Designing a minibinder for an Omegavirus helix-turn-helix protein

The target is a helix-turn-helix DNA binding domain protein from Omegavirus.

Target sequence: MRNTALLNEVMQFILDYPEAHSQGAWWNAERETSCYGMLTCYLMGHDLLPGYTTLVRDYDGYTVPARDMAAKLLGLNGHEADTLFHGGNTVDELQRMVADLVAGKPLGSATSYWQKTGH

Starting binder sequence: MSLSPEQRKDAAQLLREQFRAIADYLREKGLDANSDDLPGEEAEITEINARLKERYAKEGPNPPRYSRENFAA

The predicted pose of the binder on its target:
Amino acid sequence: MRNTALLNEVMQFILDYPEAHSQGAWWNAERETSCYGMLTCYLMGHDLLPGYTTLVRDYDGYTVPARDMAAKLLGLNGHEADTLFHGGNTVDELQRMVADLVAGKPLGSATSYWQKTGH
Amino acid sequence: MSLSPEQRKDAAQLLREQFRAIADYLREKGLDANSDDLPGEEAEITEINARLKERYAKEGPNPPRYSRENFAA
């Protein structure tokens, strides 16, 4: 089941602090930025671990891929996670994706959103 | 259910401080701080996170953190 409260909270965090967000990498220590998926993990209290495939520490202390943790926290399937976490998404495209997810609508491919915004 | 503006501000400040500590470590090691793909650094970054958690518990304001009640499905 989609976690609509968390979907909206992460989106609001990005809108309030756009300097903390860049979708092109899960996180970047020098630029002090994170993508939507990593911010999801951060707001839920997971430790950030730079590593092979961008990792976080779960609540039991195990290291897991940040993508998998973020998808679980948001209640997304693999396709929805791939679309929402795509590194090419702009903030406007993220807002459209989040609105569709919160409304209970099917999430299209990232390319479909990019075509609507003139990406 | 949403965080207050002050909670969100505190969370953003904490995130910035965490990134700065990690970036300082990477630069000191001569590693590229512009990448999240840093094989072999997991143990050292785990230690940085542990030190940051101890520092925030001792020195910082008590910023918003994980709350399962706030975000439980």
């Amino acid at each position: 089941m989609r976690n609509t409260a968390l979907l909206n909270e992460v989106m609001q965090f990005i809108l309030d602090y756009p300097e903390a967000h860049s979708q092109g990498a899960w996180w970047n220590a020098e630029r002090e930025t994170s993508c939507y998926g990593m911010l999801t993990c951060y707001l839920m209290g997971h430790d950030l671990l730079p590593g092979y495939t961008t990792l976080v520490r779960d609540y039991d202390g195990y290291t897991v891929p940040a993508r998998d943790m973020a998808a679980k926290l948001l209640g997304l399937n693999g396709h929805e996670a791939d679309t929402l976490f795509h590194g090419g998404n702009t903030v406007d495209e993220l807002q459209r994706m989040v609105a569709d997810l919160v409304a209970g609508k099917p999430l299209g491919s990232a390319t479909s959103y990019w075509q609507k915004t003139g990406h | 259910m949403s965080l207050s503006p002050e909670q969100r501000k505190d969370a953003a400040q904490l995130l910035r401080e965490q990134f700065r500590a990690i970036a300082d470590y990477l630069r000191e090691k001569g590693l590229d701080a512009n990448s999240d793909d840093l094989p072999g650094e997991e143990a050292e970054i785990t230690e940085i996170n542990a030190r940051l958690k101890e520092r925030y518990a001792k020195e910082g304001p008590n910023p918003p953190r994980y709350s399962r009640e706030n975000f439980a499905a």

All structures and binding outcomes here are computed predictions, not measurements.

1. Q: Up, down, or flat: how does Arg8Ala/Phe19Tyr/Arg20Glu/Lys53Glu in the binder affect binding? A: Predicted binding is far down, so the starting design remains the parent, the best design so far. In it, Arg8 forms salt bridges with target Glu9 and Asp16, Arg20 with target Glu32, and Lys53 with target Asp47. The variant cannot be placed reliably, but removing one positive charge and reversing two probably suits these acidic partners poorly.

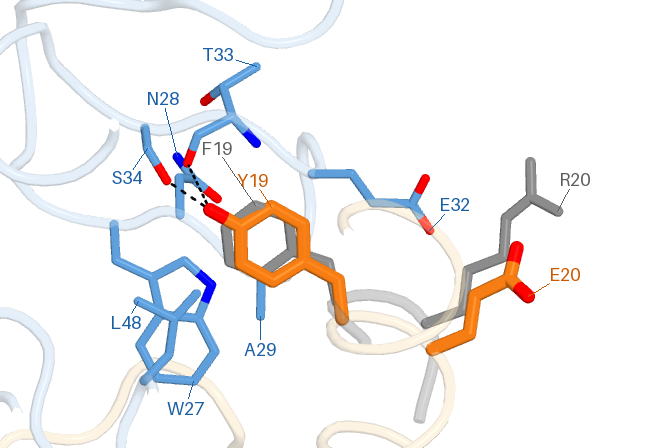
Phe19Tyr and Arg20Glu near target Trp27 and Glu32, with old side chains gray, new ones orange and target residues blue. Only one of the repeated predictions is pictured each time, with dashes for its possible hydrogen bonds; the discussion ignores those that don't recur across predictions.

2. Q: Is binding diminished in the Ala23Leu/Tyr66Leu variant? A: No, it is predicted to be about the same, and the parent stays. Either residue at position 23, in the binder's first helix, only grazes target Ala29. Binder loop residue 66 trades target Met44 for Leu43, one hydrophobic contact for another, while Ile22 loses its packing against target Trp27.

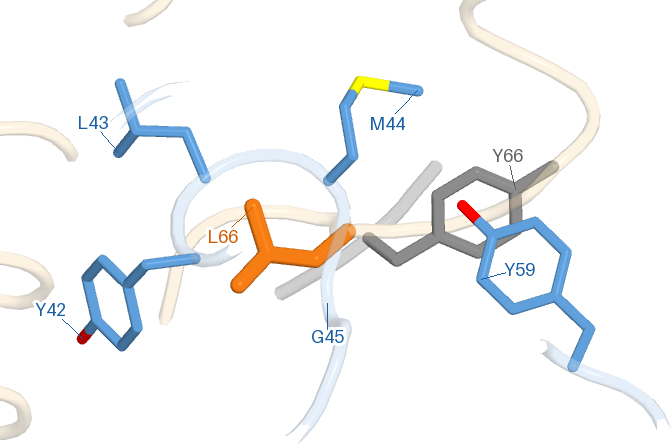
Tyr66Leu beside target Leu43 and Met44.

3. Q: Could you say whether Leu3Phe/Asp36His/Lys53Met/Arg68Tyr is favourable for binding? A: It is neutral in the prediction and is not kept. Met53 gives up the salt bridge to target Asp47, and Tyr68 sits more loosely against target Tyr59. New hydrogen bonds may compensate, including one between the backbones of binder His36 and target Tyr52.

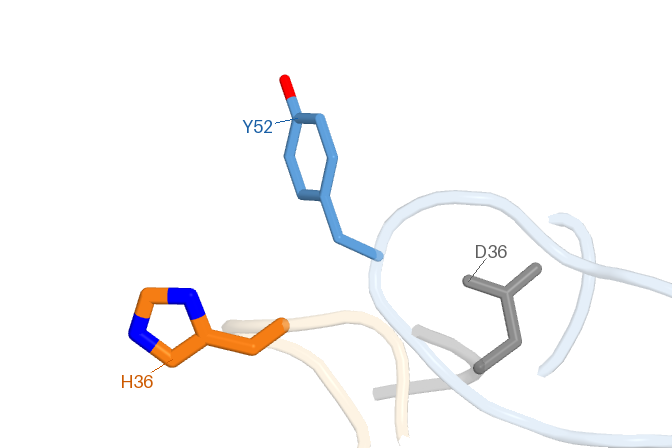
Asp36His near target Tyr52, with the old binder laid onto the new pose.

4. Q: Up, down, or flat: binding after Arg16Lys/Phe19Tyr/Asp36Phe/Glu42Asn? A: Sharply down, as computed, and the parent stays. The parent's Glu42 hydrogen-bonds to target Thr63 and its Phe19 rests against target Trp27, while its Arg16 and Asp36 make only glancing contact. With no dependable model of the variant complex, the cause is unresolved.

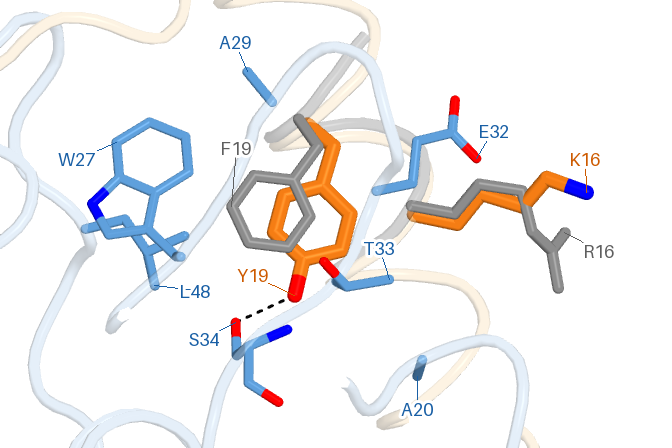
Phe19Tyr and Arg16Lys near target Trp27, Glu32 and Thr33.

5. Q: Would Phe19Tyr/Arg27Tyr/Pro39Phe/Tyr66Leu be worth keeping? A: No, predicted binding declines. The substitutions alter Phe19, Pro39 and Tyr66, which lie against target Trp27, Tyr52 and Met44 respectively. The variant's placement is uncertain, so contacts cannot explain the decline.

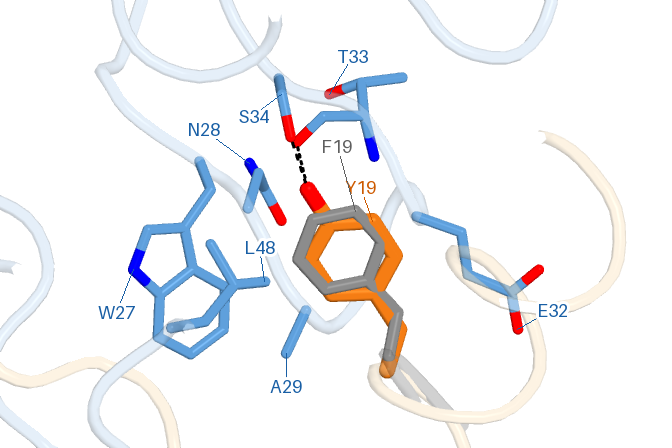
Phe19Tyr among target Trp27, Glu32, Ser34 and Leu48.

6. Q: Does Tyr66Gln/Phe71Asn send binding up or down, or leave it flat? A: Down in the prediction, so the parent stays. In the binder's final loop, Tyr66 covers target Met44, and Phe71 covers target Leu6, Glu9 and Met44. No reliable pose emerges for the variant, but polar amides are probably poor replacements for rings on this largely hydrophobic patch.

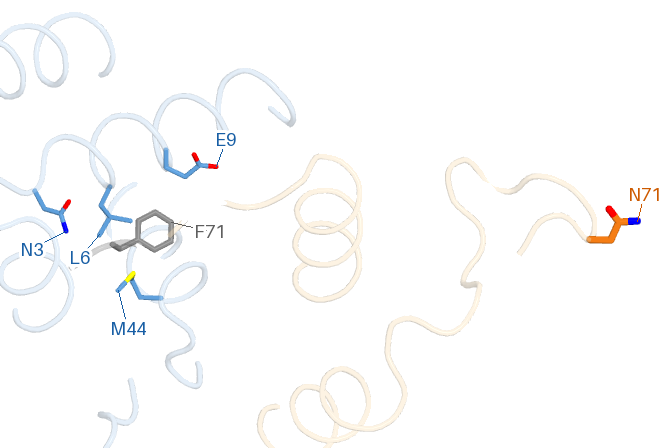
Phe71Asn near target Leu6, Glu9 and Met44, with the variant laid onto the parent's pose.

7. Q: Is binding diminished in the Asn49Gln/Lys53Arg variant? A: No, predicted binding is greatly enhanced, and this becomes the parent. In the binder's second helix, Gln49 keeps the hydrogen bond to the target Leu48 backbone and adds packing against target Asp47 and Leu48. Arg53 preserves the salt bridge to target Asp47. The longer side chains may let the binder settle differently, since its Ala33 and Asp36 gain backbone hydrogen bonds with target Gly51 and Tyr52. Neither substitution can be credited alone.

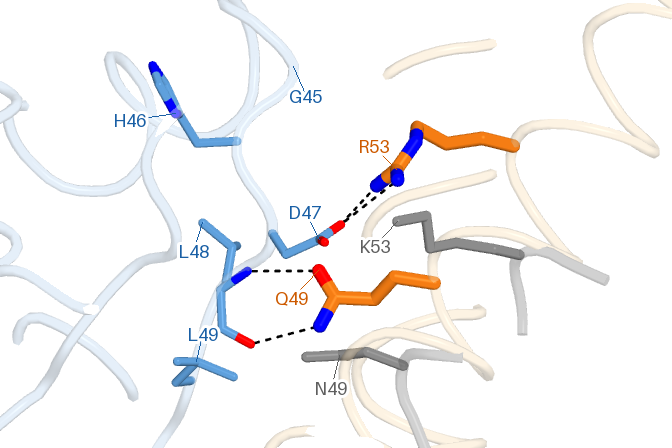
Asn49Gln and Lys53Arg beside target Asp47 and Leu48.

8. Q: Is Gln18Ile/Glu42Tyr/Ala43Glu/Tyr66Leu a favourable change for binding? A: Yes, it is predicted to be favourable, and all four carry forward. Binder residue 42 gives up its bonds to target Arg57 and Thr63; as tyrosine it lies against target Leu49 and Leu55 and hydrogen-bonds to the target Pro50 backbone. Glu43 takes over the salt bridge to target Arg57, so the pair plausibly satisfies both the leucines and the charge. Leu66 gains packing against target Tyr42 and Leu43, while Ile18 makes little contact.

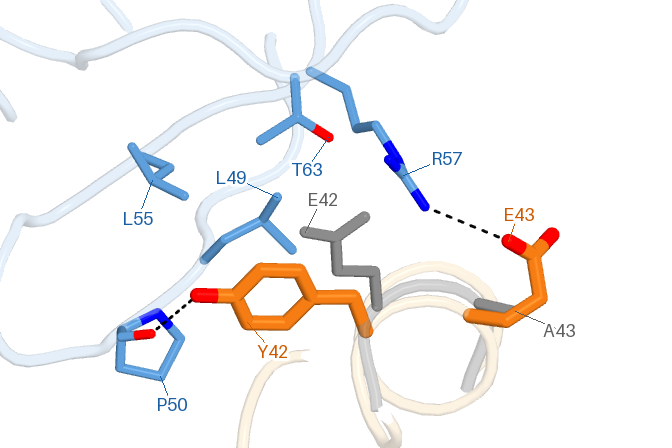
Glu42Tyr and Ala43Glu near target Leu49, Leu55 and Arg57.

9. Q: Up, down, or flat: binding after Ile22Met/Ala33Tyr/Leu38Trp/Tyr42Met? A: Far down, as modelled, and the parent stays. Tyr33 and Trp38 in the binder's middle loop add packing around target Pro50. However, Met42 lacks the ring's contacts with target Leu55 and Pro50, and Arg53 loses its salt bridge to target Asp47. Those losses may outweigh the extra packing.

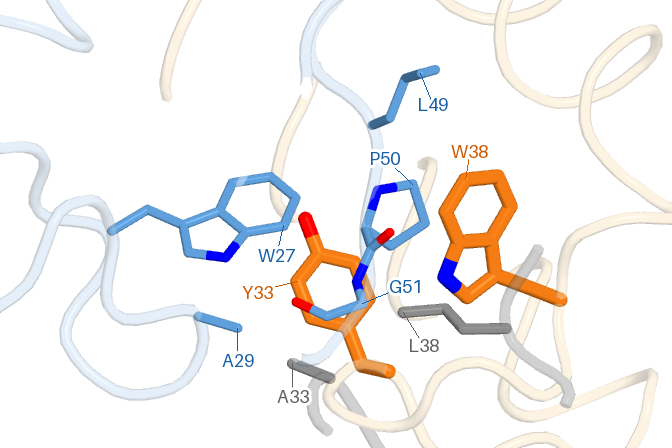
Ala33Tyr and Leu38Trp near target Trp27, Pro50 and Gly51.

10. Q: If Ala23Leu/Ser67Thr were adopted, would it be worth keeping? A: No, computed binding declines. Leu23 just brushes target Ala29, which binder Phe19 no longer packs against, and Thr67 stays as loose against target Leu43 and Met44 as serine is. Such small shifts do not clearly explain the result.

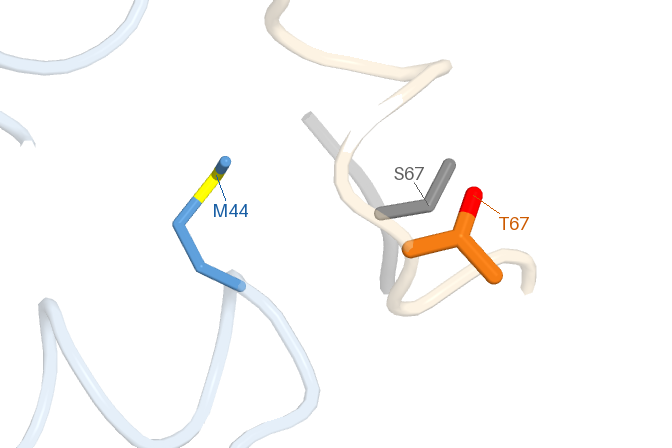
Ser67Thr beside target Met44.

11. Q: Up, down, or flat: how does Pro39Glu/Thr46Val/Gly60Arg/Ser67Thr affect binding? A: Predicted binding goes up, making this the parent. Val46 swaps a hydroxyl for a methyl and still rests against target Asp47 and Arg57. Glu39 and Arg60 make no lasting target contact. Next to Thr67, binder Leu66 gains a backbone hydrogen bond with target Gly45, which may help, though no single substitution is isolated.

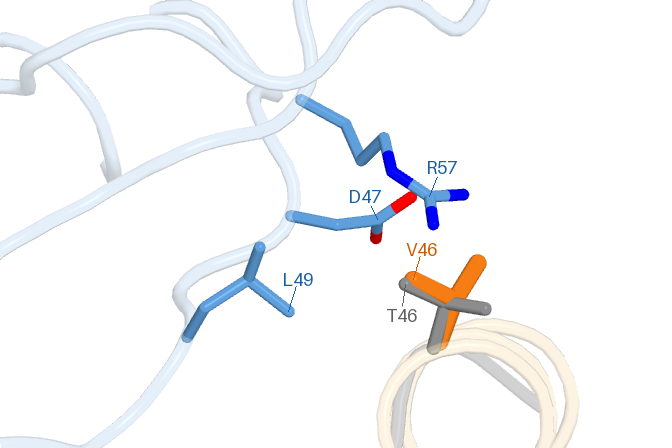
Thr46Val near target Asp47, Leu49 and Arg57.

12. Q: Is binding diminished by Phe19Tyr/Glu43Ala/Gln49Asn/Thr67Leu? A: Yes, severely in the prediction, and the parent stays. Tyr19 adds hydrogen bonds to target Thr33 and Ser34, Asn49 keeps glutamine's contacts, and Leu67 reaches target Glu9 and Leu43. The likelier costs are that Ala43 cannot pair with target Arg57 and that Leu66 loses its hold on target Tyr42, Leu43 and Gly45.

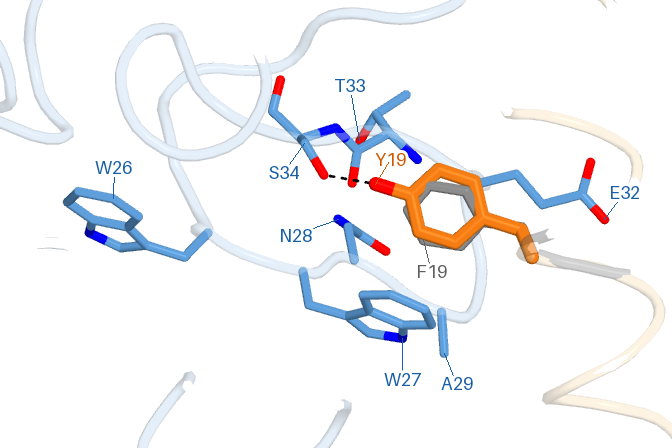
Phe19Tyr near target Trp27, Thr33 and Ser34.

13. Q: Could you say whether Arg8Lys/Arg20Lys favours binding? A: It is predicted to be neither favourable nor harmful, and is not kept. Lys8 retains the salt bridge to target Asp16 and packing against target Phe13 and Tyr17, though not the bridge to target Glu9. Lys20 still pairs with target Glu32. Either basic side chain appears adequate here.

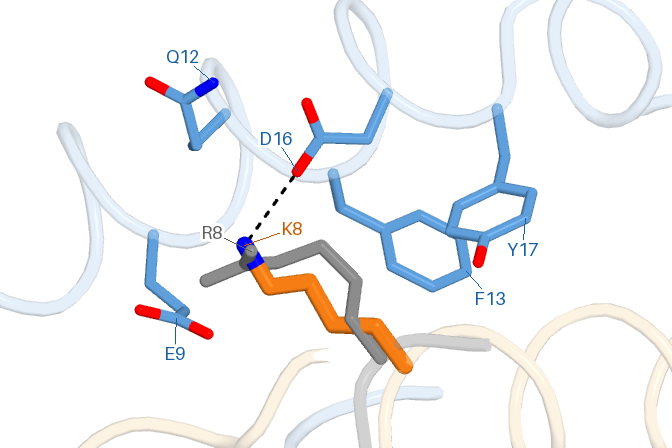
Arg8Lys among target Glu9, Phe13, Asp16 and Tyr17.

14. Q: Up, down, or flat: binding after Leu3Val/Ala11Leu/Leu26Glu/Tyr42Phe? A: Down, as computed, so the parent stays. Phe42 preserves the packing against target Leu49 and Leu55, and Leu11 adds some against target Tyr42 and Leu43. But Val3 loses a backbone hydrogen bond to target Glu9, and Glu26 puts a charge near target Pro50, where binder Leu38 and Ile45 lose their packing. Poorer cover of that nonpolar ring may contribute.

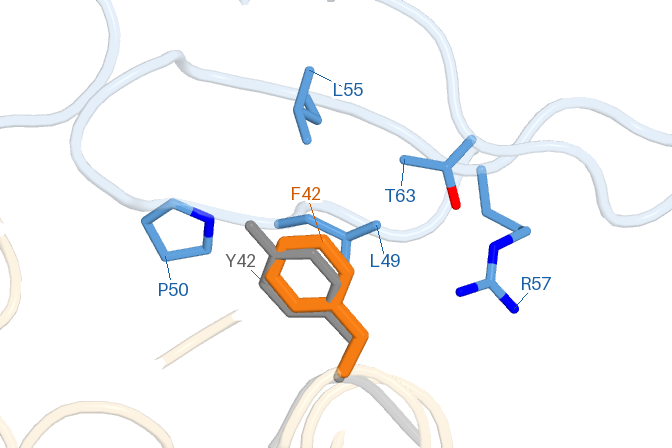
Binder Tyr42Phe near target Leu49, Pro50 and Leu55.

15. Q: Would Phe19Thr/Gln49Leu/Leu66Met/Arg68Val be worth keeping? A: No, modelled binding declines. The smaller Thr19 hydrogen-bonds to target Trp27 but no longer reaches target Thr33. Leu49 has no amide to bond with the target Leu48 backbone, Met66 loses the backbone bond to target Gly45, and Val68 trades target Tyr59 for Met44. Any of these could contribute.

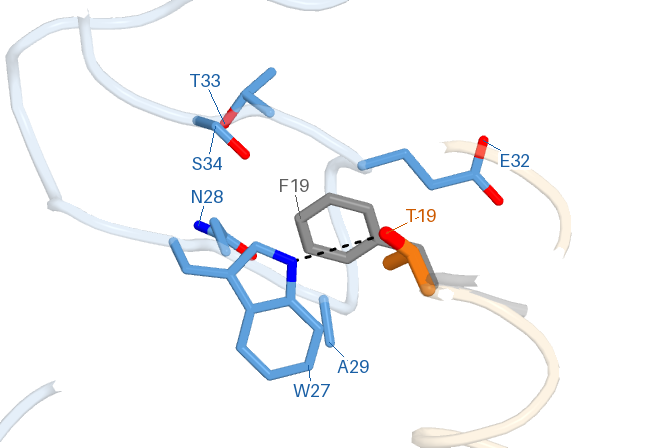
Phe19Thr near target Trp27, Ala29 and Glu32.

16. Q: Does Phe19Tyr/Arg20Val send binding up or down, or leave it flat? A: Flat in the prediction, and the parent stays. Tyr19 hydrogen-bonds to target Ser34 and the target Thr33 backbone, while Val20 gives up the salt bridge to target Glu32. The effects may cancel, or both may be small. Tyrosine is tolerated here, so it cannot simply be blamed for the earlier variants that contain it.

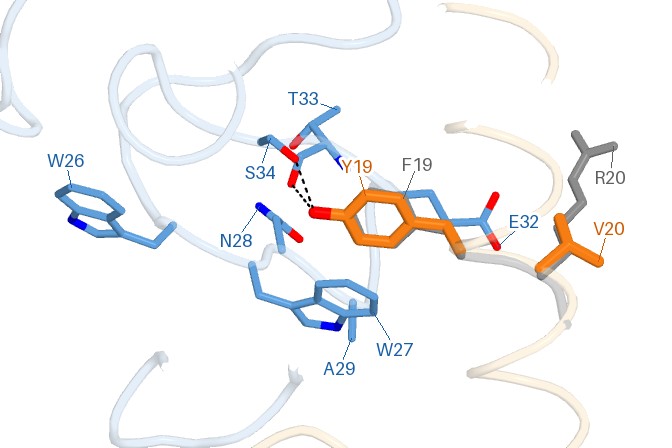
Phe19Tyr and Arg20Val near target Glu32, Thr33 and Ser34.

17. Q: Is binding diminished in the Arg8Pro/Arg16Met/Arg20Gln/Arg53Pro variant? A: Yes, predicted binding falls steeply, and the parent stays. These four arginines supply salt bridges to target Glu9, Asp16, Glu32 and Asp47. The variant has no trustworthy pose, but it lacks all those charges, and a proline in each helix probably disturbs the fold.

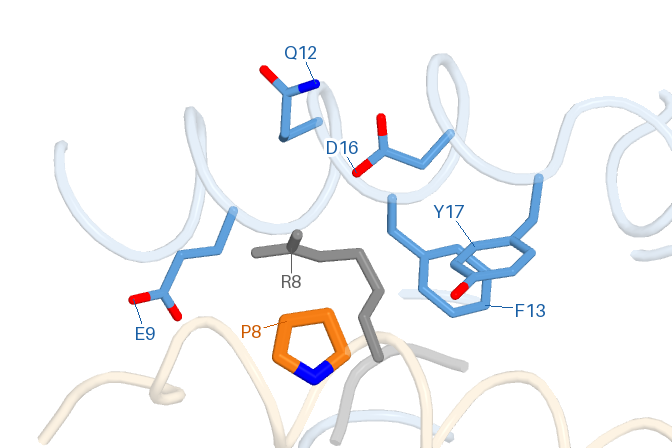
Arg8Pro near target Glu9, Phe13 and Asp16.

The best design is variant 11, predicted to bind far better than the start, with a confidently modelled interface. It carries Gln18Ile/Pro39Glu/Glu42Tyr/Ala43Glu/Thr46Val/Asn49Gln/Lys53Arg/Gly60Arg/Tyr66Leu/Ser67Thr.

Final binder sequence: MSLSPEQRKDAAQLLREIFRAIADYLREKGLDANSDDLEGEYEEIVEIQARLRERYAKERPNPPRLTRENFAA

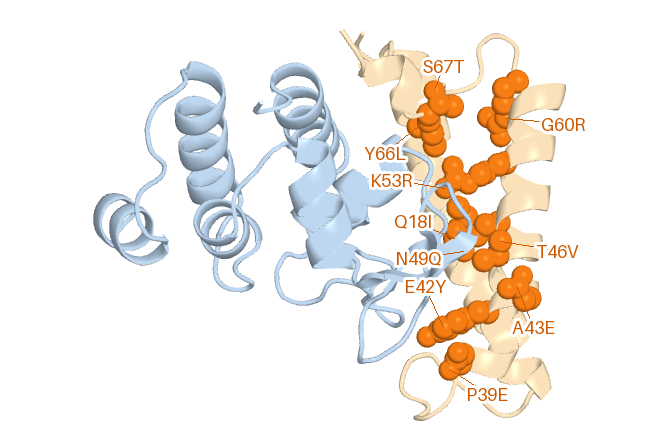
The whole final complex, with the target pale blue, the binder pale orange and side chains that differ from the start as orange spheres.

On the binder's first helix, the predictions favour positive charges facing the target's acids: position 8 at target Glu9 and Asp16, and positions 16 and 20 at target Glu32. Lysine serves at 8 and 20, and the charge at 20 is dispensable alongside binder Tyr19. They also favour an aromatic ring at 19 against target Trp27, and leucines at 14 and 15 against target Tyr42.

On the second helix, the favoured combination is tyrosine at 42 against target Leu49 and Leu55, glutamate at 43 for target Arg57, glutamine at 49 for the target Leu48 backbone, and arginine at 53 for target Asp47. In the final loop, it is hydrophobic side chains at 66 and 71 over target Leu43, Met44 and Leu6.

The predictions argue against acids facing the target's acids, prolines within the helices, and polar amides at both 66 and 71. Since every variant combines substitutions, these preferences are inferences, but extra packing or hydrogen bonds repeatedly fail to improve predicted binding when established contacts are lost.